# Design review: a minibinder against a heavy-metal-associated domain

The target is a heavy-metal-associated domain-containing protein from Pseudomonadota, possibly a single domain of it: MIELQVSGMSCSHCVNAVTKSVQEVDHDATVDVDLSQQKVTVQTSAPVERIASAVEEAGYPVRSSHVM

The starting design is an 89-residue minibinder: SEEEIREASEAFVDAVEKGEADEEKAADILYKMVLDDIGAYYLRKAIYRKKLDREGKERMKRIYEKALKKLEDEGLRKSAENMIEQLSQ

The site on the target spans a loop carrying Gly8, Ser10 and Cys11, a helical face from His13 to Glu24, and a patch where helical Glu56, Glu57 and Ala58 lead into a loop at Gly59 and Tyr60. The binder meets it mainly with helix 3, supported by helix 5, Glu2 on helix 1 and Asp73 in a loop.

All structures and changes in binding are computational predictions, and none is confirmed by measurement. Each step edits the running best and is compared with it.

## Helix 3 and the target's Glu56 to Tyr60 patch

Step 1 makes R44V, and the design ranks far worse. In the starting binder, Arg44 on helix 3 hydrogen-bonds to the backbone of the target's Gly59 and rests against Tyr60. With valine, no reliable binding mode emerges. A short, branched side chain probably cannot replace the reach and hydrogen bonding of arginine.

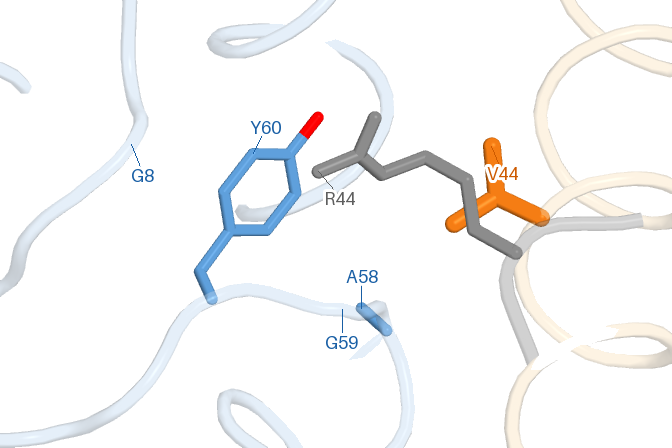
R44V beside the target's Gly8, Ala58, Gly59 and Tyr60, with the old side chain gray, the new one orange and target residues blue. Here and below, any dashes link polar atoms that lie close in one sampled model; the description keeps to bonds found in a majority of the models.

Step 2 combines Y48H and K78L, and the modelled interface improves. On helix 3, Tyr48 lies against the target's Glu56 and Glu57. Histidine keeps both contacts, adds Gly59 and hydrogen-bonds to the Glu56 backbone. The binder's Arg44 also settles onto that glycine, while its Arg49 loses a salt bridge to the target's Glu57. Position 78 on helix 5 only grazes the target's Ser10, before and after. A better fit of the smaller polar ring is the likelier explanation, although neither edit is tested alone. Both carry forward.

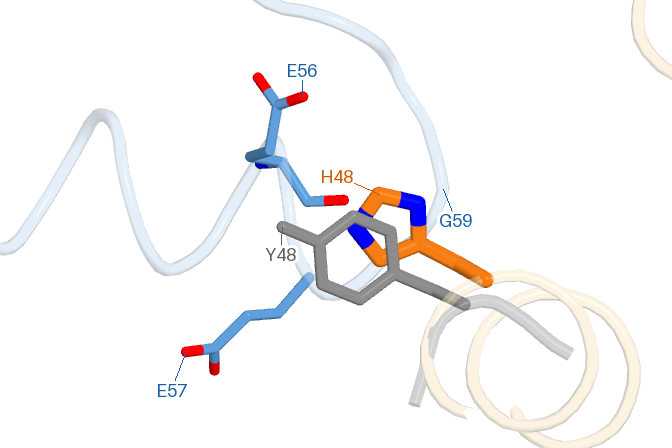
Y48H with the target's Glu56, Glu57 and Gly59.

Step 3, K45Y with L76S, is predicted to impair binding severely. In the running best, Lys45 on helix 3 lies against the target's Ala58, and Leu76 on helix 5 against its His13. The variant cannot be placed with confidence. A bulky ring may crowd the first contact, or a small polar serine may leave the histidine uncovered.

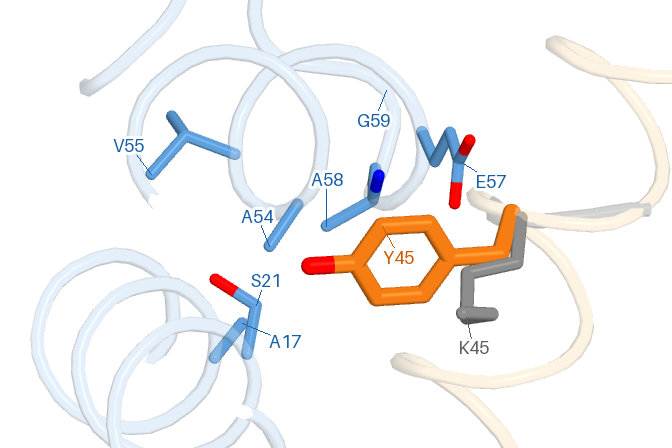
K45Y, laid onto the earlier design's pose, near the target's Ala17, Ser21, Glu57 and Ala58.

## Around the target's His13, Tyr60 and Gly8 loop

Step 4 introduces S79Y and E81R on helix 5, and the variant outperforms the running best in silico. Ser79 brushes the target's Ser10, Cys11, His13 and Cys14. Tyrosine touches just as lightly, with Tyr60 taking the place of Ser10. Position 81 has no lasting target contact in either form. The binder's Asn82 gains a hydrogen bond to the target's Gly8 backbone and packing against Ser10, while the binder's Asp73 loses its bond to the target's His13. The larger ring may adjust how helix 5 sits, but the contacts do not clearly explain the gain. Both edits are kept.

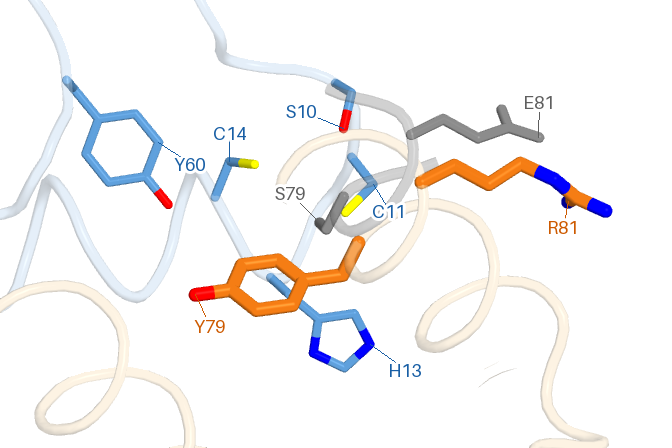
S79Y and E81R with the target's Ser10, Cys11, His13, Cys14 and Tyr60.

With A40L in step 5, the design is predicted to bind more tightly. Ala40 on helix 3 makes no consistent contact, whereas leucine reaches the target's His13. The binder's Asp73 regains its hydrogen bond to that histidine, while its Asn82 and Gln86 lose their bonds to the target backbone at Gly8 and Gly59, respectively. The longer nonpolar side chain plausibly fills space beside the histidine ring, outweighing those losses. Leu40 joins the running best.

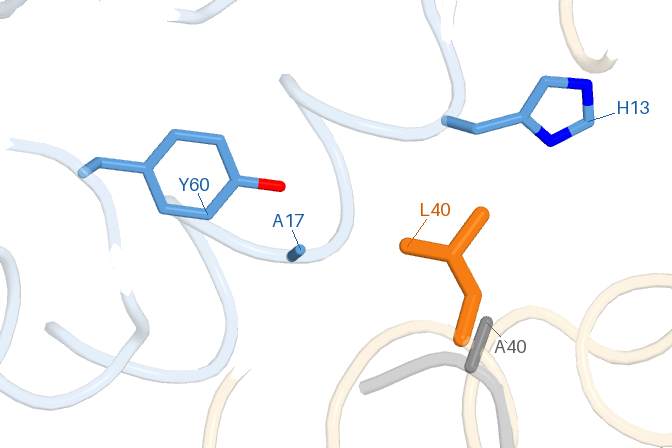
A40L with the target's His13, Ala17 and Tyr60.

Step 6 tries R44I, and the modelled interface deteriorates sharply. By now the binder's Arg44 hydrogen-bonds to the target's Tyr60 and to the backbone of Gly8 and Gly59, and also packs against Gly59 and Tyr60. Isoleucine, like valine, yields no dependable complex, suggesting that hydrophobic bulk cannot stand in for this polar network.

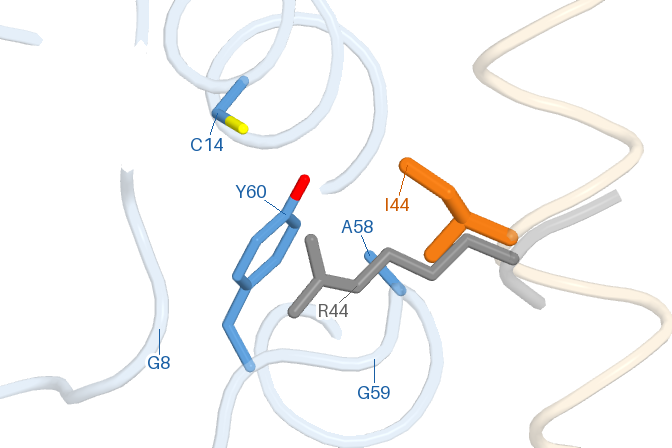
R44I with the target's Gly8, Cys14, Ala58, Gly59 and Tyr60.

Step 7 pairs R54E with N82S and ranks about the same. Position 54 on binder helix 4 makes no sustained target contact with either charge. Shortening Asn82 reduces its packing against the target's Gly8 and Ser10 to a light touch, while the binder's Leu78 picks up the target's Cys11. These small shifts may offset each other. Neither edit is kept.

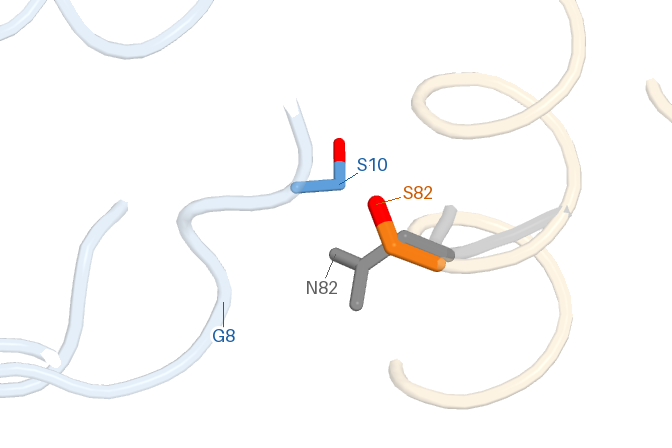
N82S with the target's Gly8 and Ser10.

## Along the contact face of helix 3

Step 8, D37N with I38V, underperforms by a wide margin in silico. The binder's Asp37 hydrogen-bonds to the target's His13 and Asn16, and neutral asparagine retains only the His13 bond. Ile38 packs against the target's Lys20, but the shorter valine loses that contact, as does the binder's Tyr42. Either the missing carboxylate or the thinner packing around the lysine could be responsible.

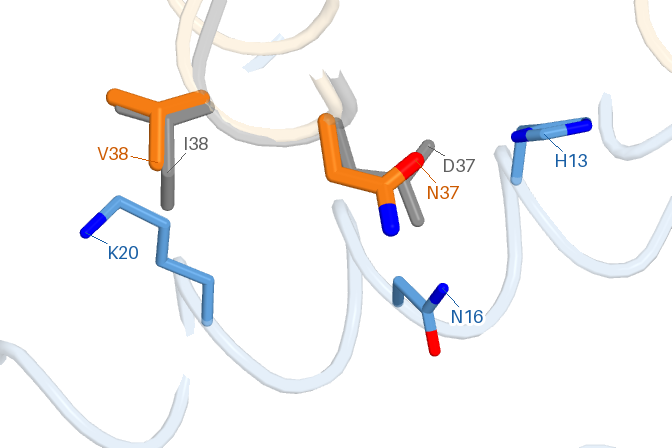
D37N and I38V with the target's His13, Asn16 and Lys20.

After H48R in step 9, the design is predicted to bind much more weakly. The binder's His48 bonds to the target's Glu56 backbone and sits against Glu57 and Gly59. Arginine gives no trustworthy pose. Although a positive charge might seem suited to the nearby glutamates, the fit of a compact ring appears to matter more here.

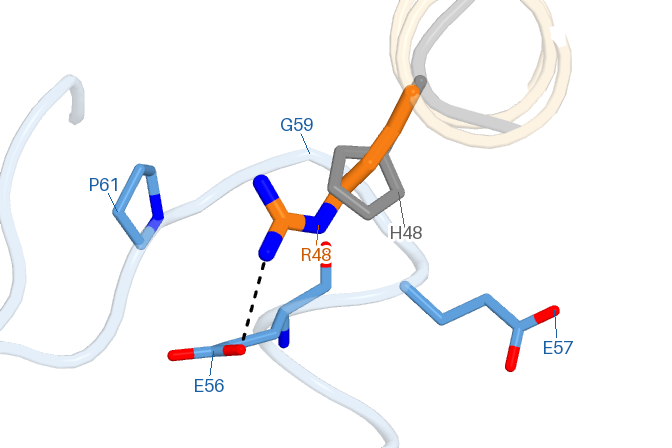
H48R with the target's Glu56, Glu57, Gly59 and Pro61.

Step 10 makes L40H and K45E, which together rank far worse. Before the edits, Leu40 contacts the target's His13 and Lys45 its Ala58. Afterwards, the binder's placement is uncertain. Histidine may be a poor substitute for nonpolar packing, and glutamate may be repelled by the target's Glu24 or Glu57, but the effects cannot be separated.

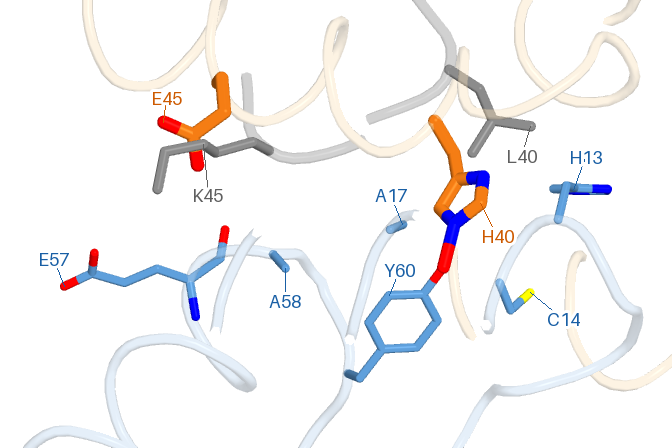
L40H and K45E with the target's His13, Cys14, Ala17, Glu57, Ala58 and Tyr60.

In step 11, Y42L and Q86K are predicted to impair binding greatly. The binder's Tyr42 leans on the target's Lys20, while Gln86 on helix 5 only skims the target's Gly8 and Gly59. No convincing arrangement is found for the variant. Losing an aromatic surface against the lysine is one possible cause, and adding a positive charge near the loops held by the binder's Arg44 is another.

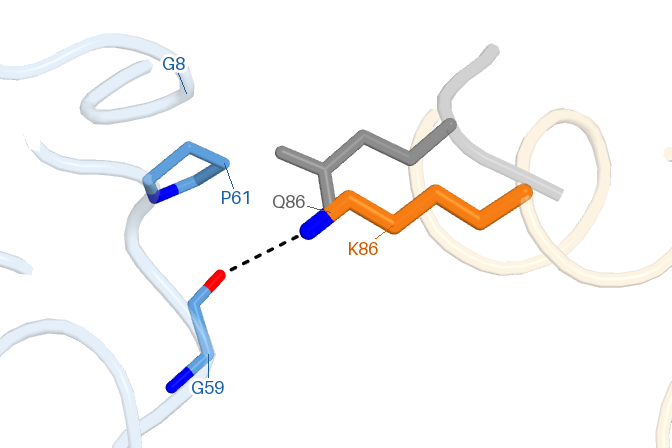
Q86K with the target's Gly8, Gly59 and Pro61.

Step 12, I38L, leaves predicted binding essentially unchanged. Leucine packs against the target's Lys20 as isoleucine does, so this position seems to tolerate different branching when size and hydrophobicity are preserved. The running best retains Ile38.

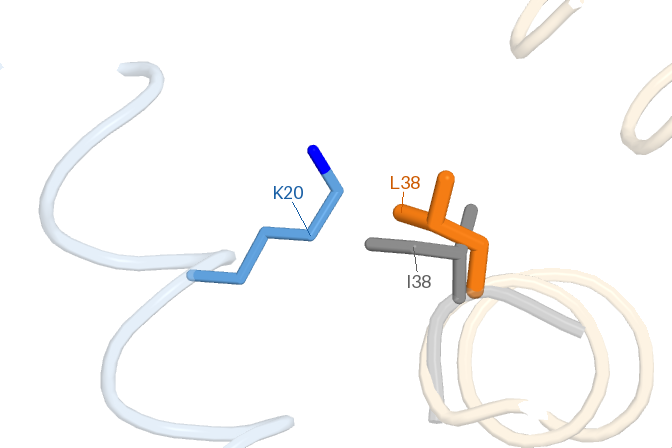
I38L with the target's Lys20.

## Helix 5 and the target's Gly8 to Asn16 stretch

Step 13 brings D37Y and L78G, and the design ranks worse. Tyrosine trades the hydrogen bonds of the binder's Asp37 for packing against the target's His13, Asn16 and Lys20. Position 78 still only grazes the target's Ser10. The binder's backbone gains hydrogen bonds from Leu35 to the target's His13 and from Tyr79 to its Ser10, but the binder's Asp73 and Asn82 lose their respective contacts with those residues. The new packing may not repay the lost polar bonds, and glycine may also destabilize helix 5.

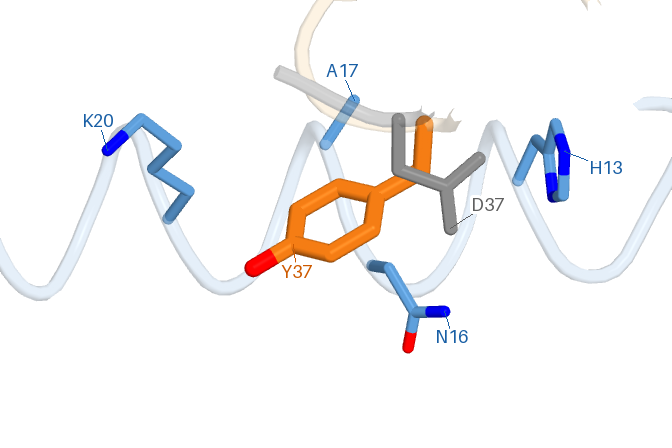
D37Y with the target's His13, Asn16, Ala17 and Lys20.

With Y79S and N82S in step 14, the modelled interface deteriorates markedly. Position 79 keeps faint contact with the target's Ser10 and Cys11 but no longer reaches Cys14. Position 82 swaps packing against the target's Gly8 and Ser10 for a hydrogen bond to the Gly8 backbone. Although the binder's Gln86 regains its bond to the target's Gly59, both Arg44 and His48 on helix 3 stop packing against that glycine, and Arg44 loses its Gly8 bond. Since N82S is tolerated in step 7, Tyr79 may indirectly support the seating of helix 3, though no variant isolates it.

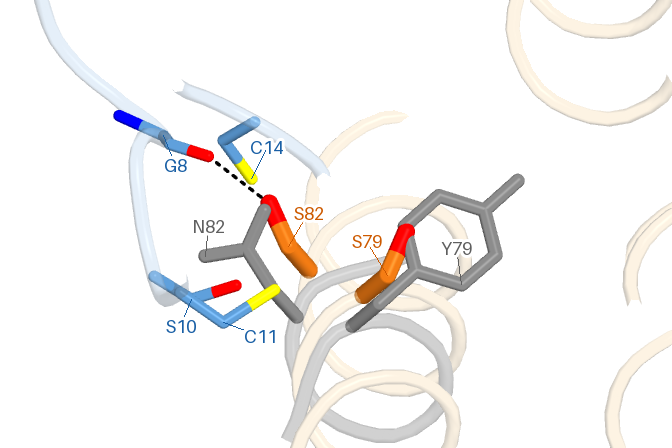
Y79S and N82S with the target's Gly8, Ser10, Cys11 and Cys14.

## The middle of helix 3

Step 15 makes Y41R, and the variant is predicted to bind far more weakly. The binder's Tyr41 lies across the target's Ala17, Lys20, Ser21 and Glu24, and hydrogen-bonds to Glu24. Arginine forms a salt bridge with that glutamate but packs only against Ala17 and Lys20. The binder's Glu2 loses both its salt bridge to the target's Lys20 and its unfavorable proximity to Glu24, and the binder's Tyr42 also leaves the lysine. The new charge pair apparently cannot replace broad aromatic packing.

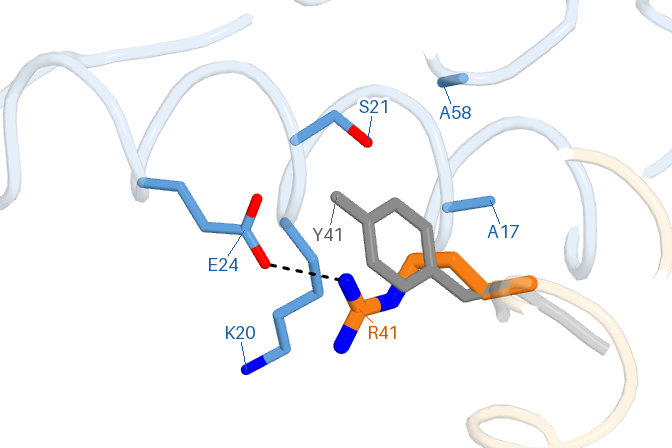
Y41R with the target's Ala17, Lys20, Ser21, Glu24 and Ala58.

Step 16, R44N with H48N, underperforms heavily in silico. Of the arginine's network, Asn44 retains only a hydrogen bond to the target's Tyr60. Asn48 bonds to the target backbone at both Glu56 and Glu57 and still contacts Gly59, but loses the histidine's packing against Glu57. New packing of the binder's Asp37 and Leu78 against the target's Asn16 and Ser10 does not compensate. Lost reach at position 44 would fit the valine and isoleucine results, although H48N may contribute.

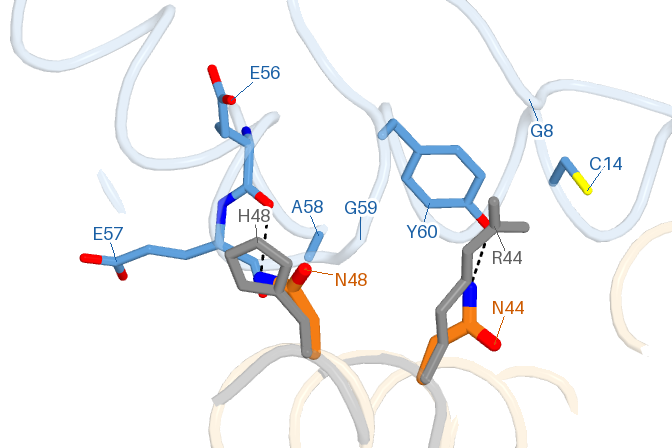
R44N and H48N with the target's Gly8, Cys14 and Glu56 through Tyr60.

Step 17 combines Y41W and K45H and ranks far worse. The edits replace the binder's Tyr41, spread along the target helix from Ala17 to Glu24, and its Lys45, which meets the target's Ala58. The resulting complex is too uncertain to read. Tryptophan may be too large and lacks the tyrosine hydroxyl, while histidine may fit poorly where a flexible lysine lies.

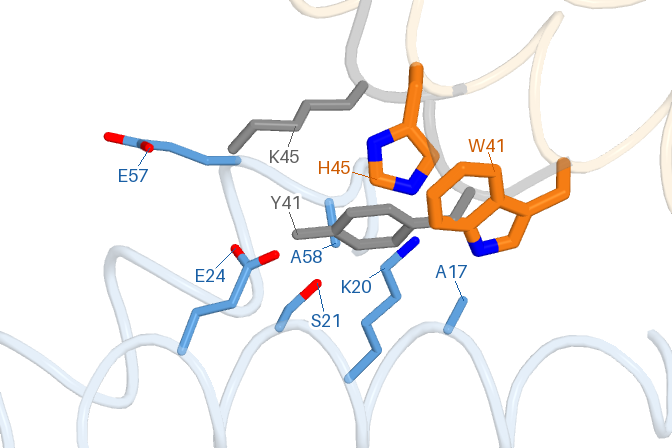
Y41W and K45H with the target's Ala17, Lys20, Ser21, Glu24, Glu57 and Ala58.

## The whole interface

The best design overall comes from step 5 and carries A40L, Y48H, K78L, S79Y and E81R. It ranks far better than the start, and its interface is predicted with confidence.

Its sequence is: SEEEIREASEAFVDAVEKGEADEEKAADILYKMVLDDIGLYYLRKAIHRKKLDREGKERMKRIYEKALKKLEDEGLRLYARNMIEQLSQ

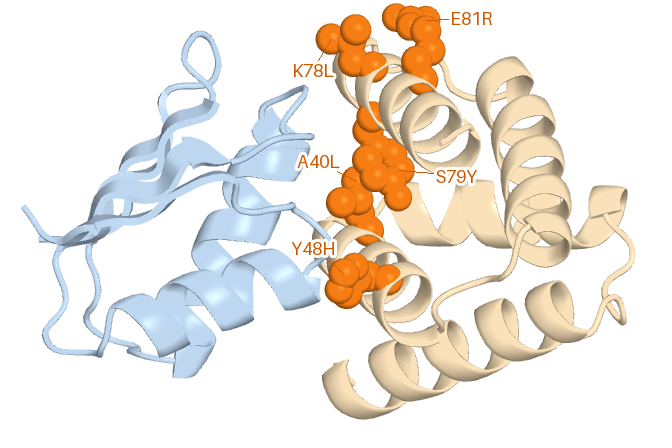
The final complex, with the target pale blue, the binder pale orange and side chains that differ from the start as orange spheres.

The predictions favor an interface carried by binder helix 3. Position 44 calls for arginine, long enough to bond to the target's Gly8, Gly59 and Tyr60, and position 41 for tyrosine lying between the target's Ala17 and Glu24. A compact histidine suits position 48. Around the target's His13, the favored combination is nonpolar packing from the binder's Leu40 and Leu76 with hydrogen bonds from its Asp37 and Asp73. The target's Lys20 is best met by isoleucine or leucine at 38 and tyrosine at 42. Lysine at 45 and tyrosine at 79 also appear worth keeping, although the evidence for binder positions 37, 42, 45, 76 and 79 comes only from paired edits, and Asp73 is untested.

The predictions disfavor shorter side chains at 44 and arginine at 41 or 48, despite the target's nearby glutamates. With less certainty, they also argue against removing the carboxylate at 37, shrinking the packing residues at 38, 42, 76 or 79, and placing a ring or an acid at 45.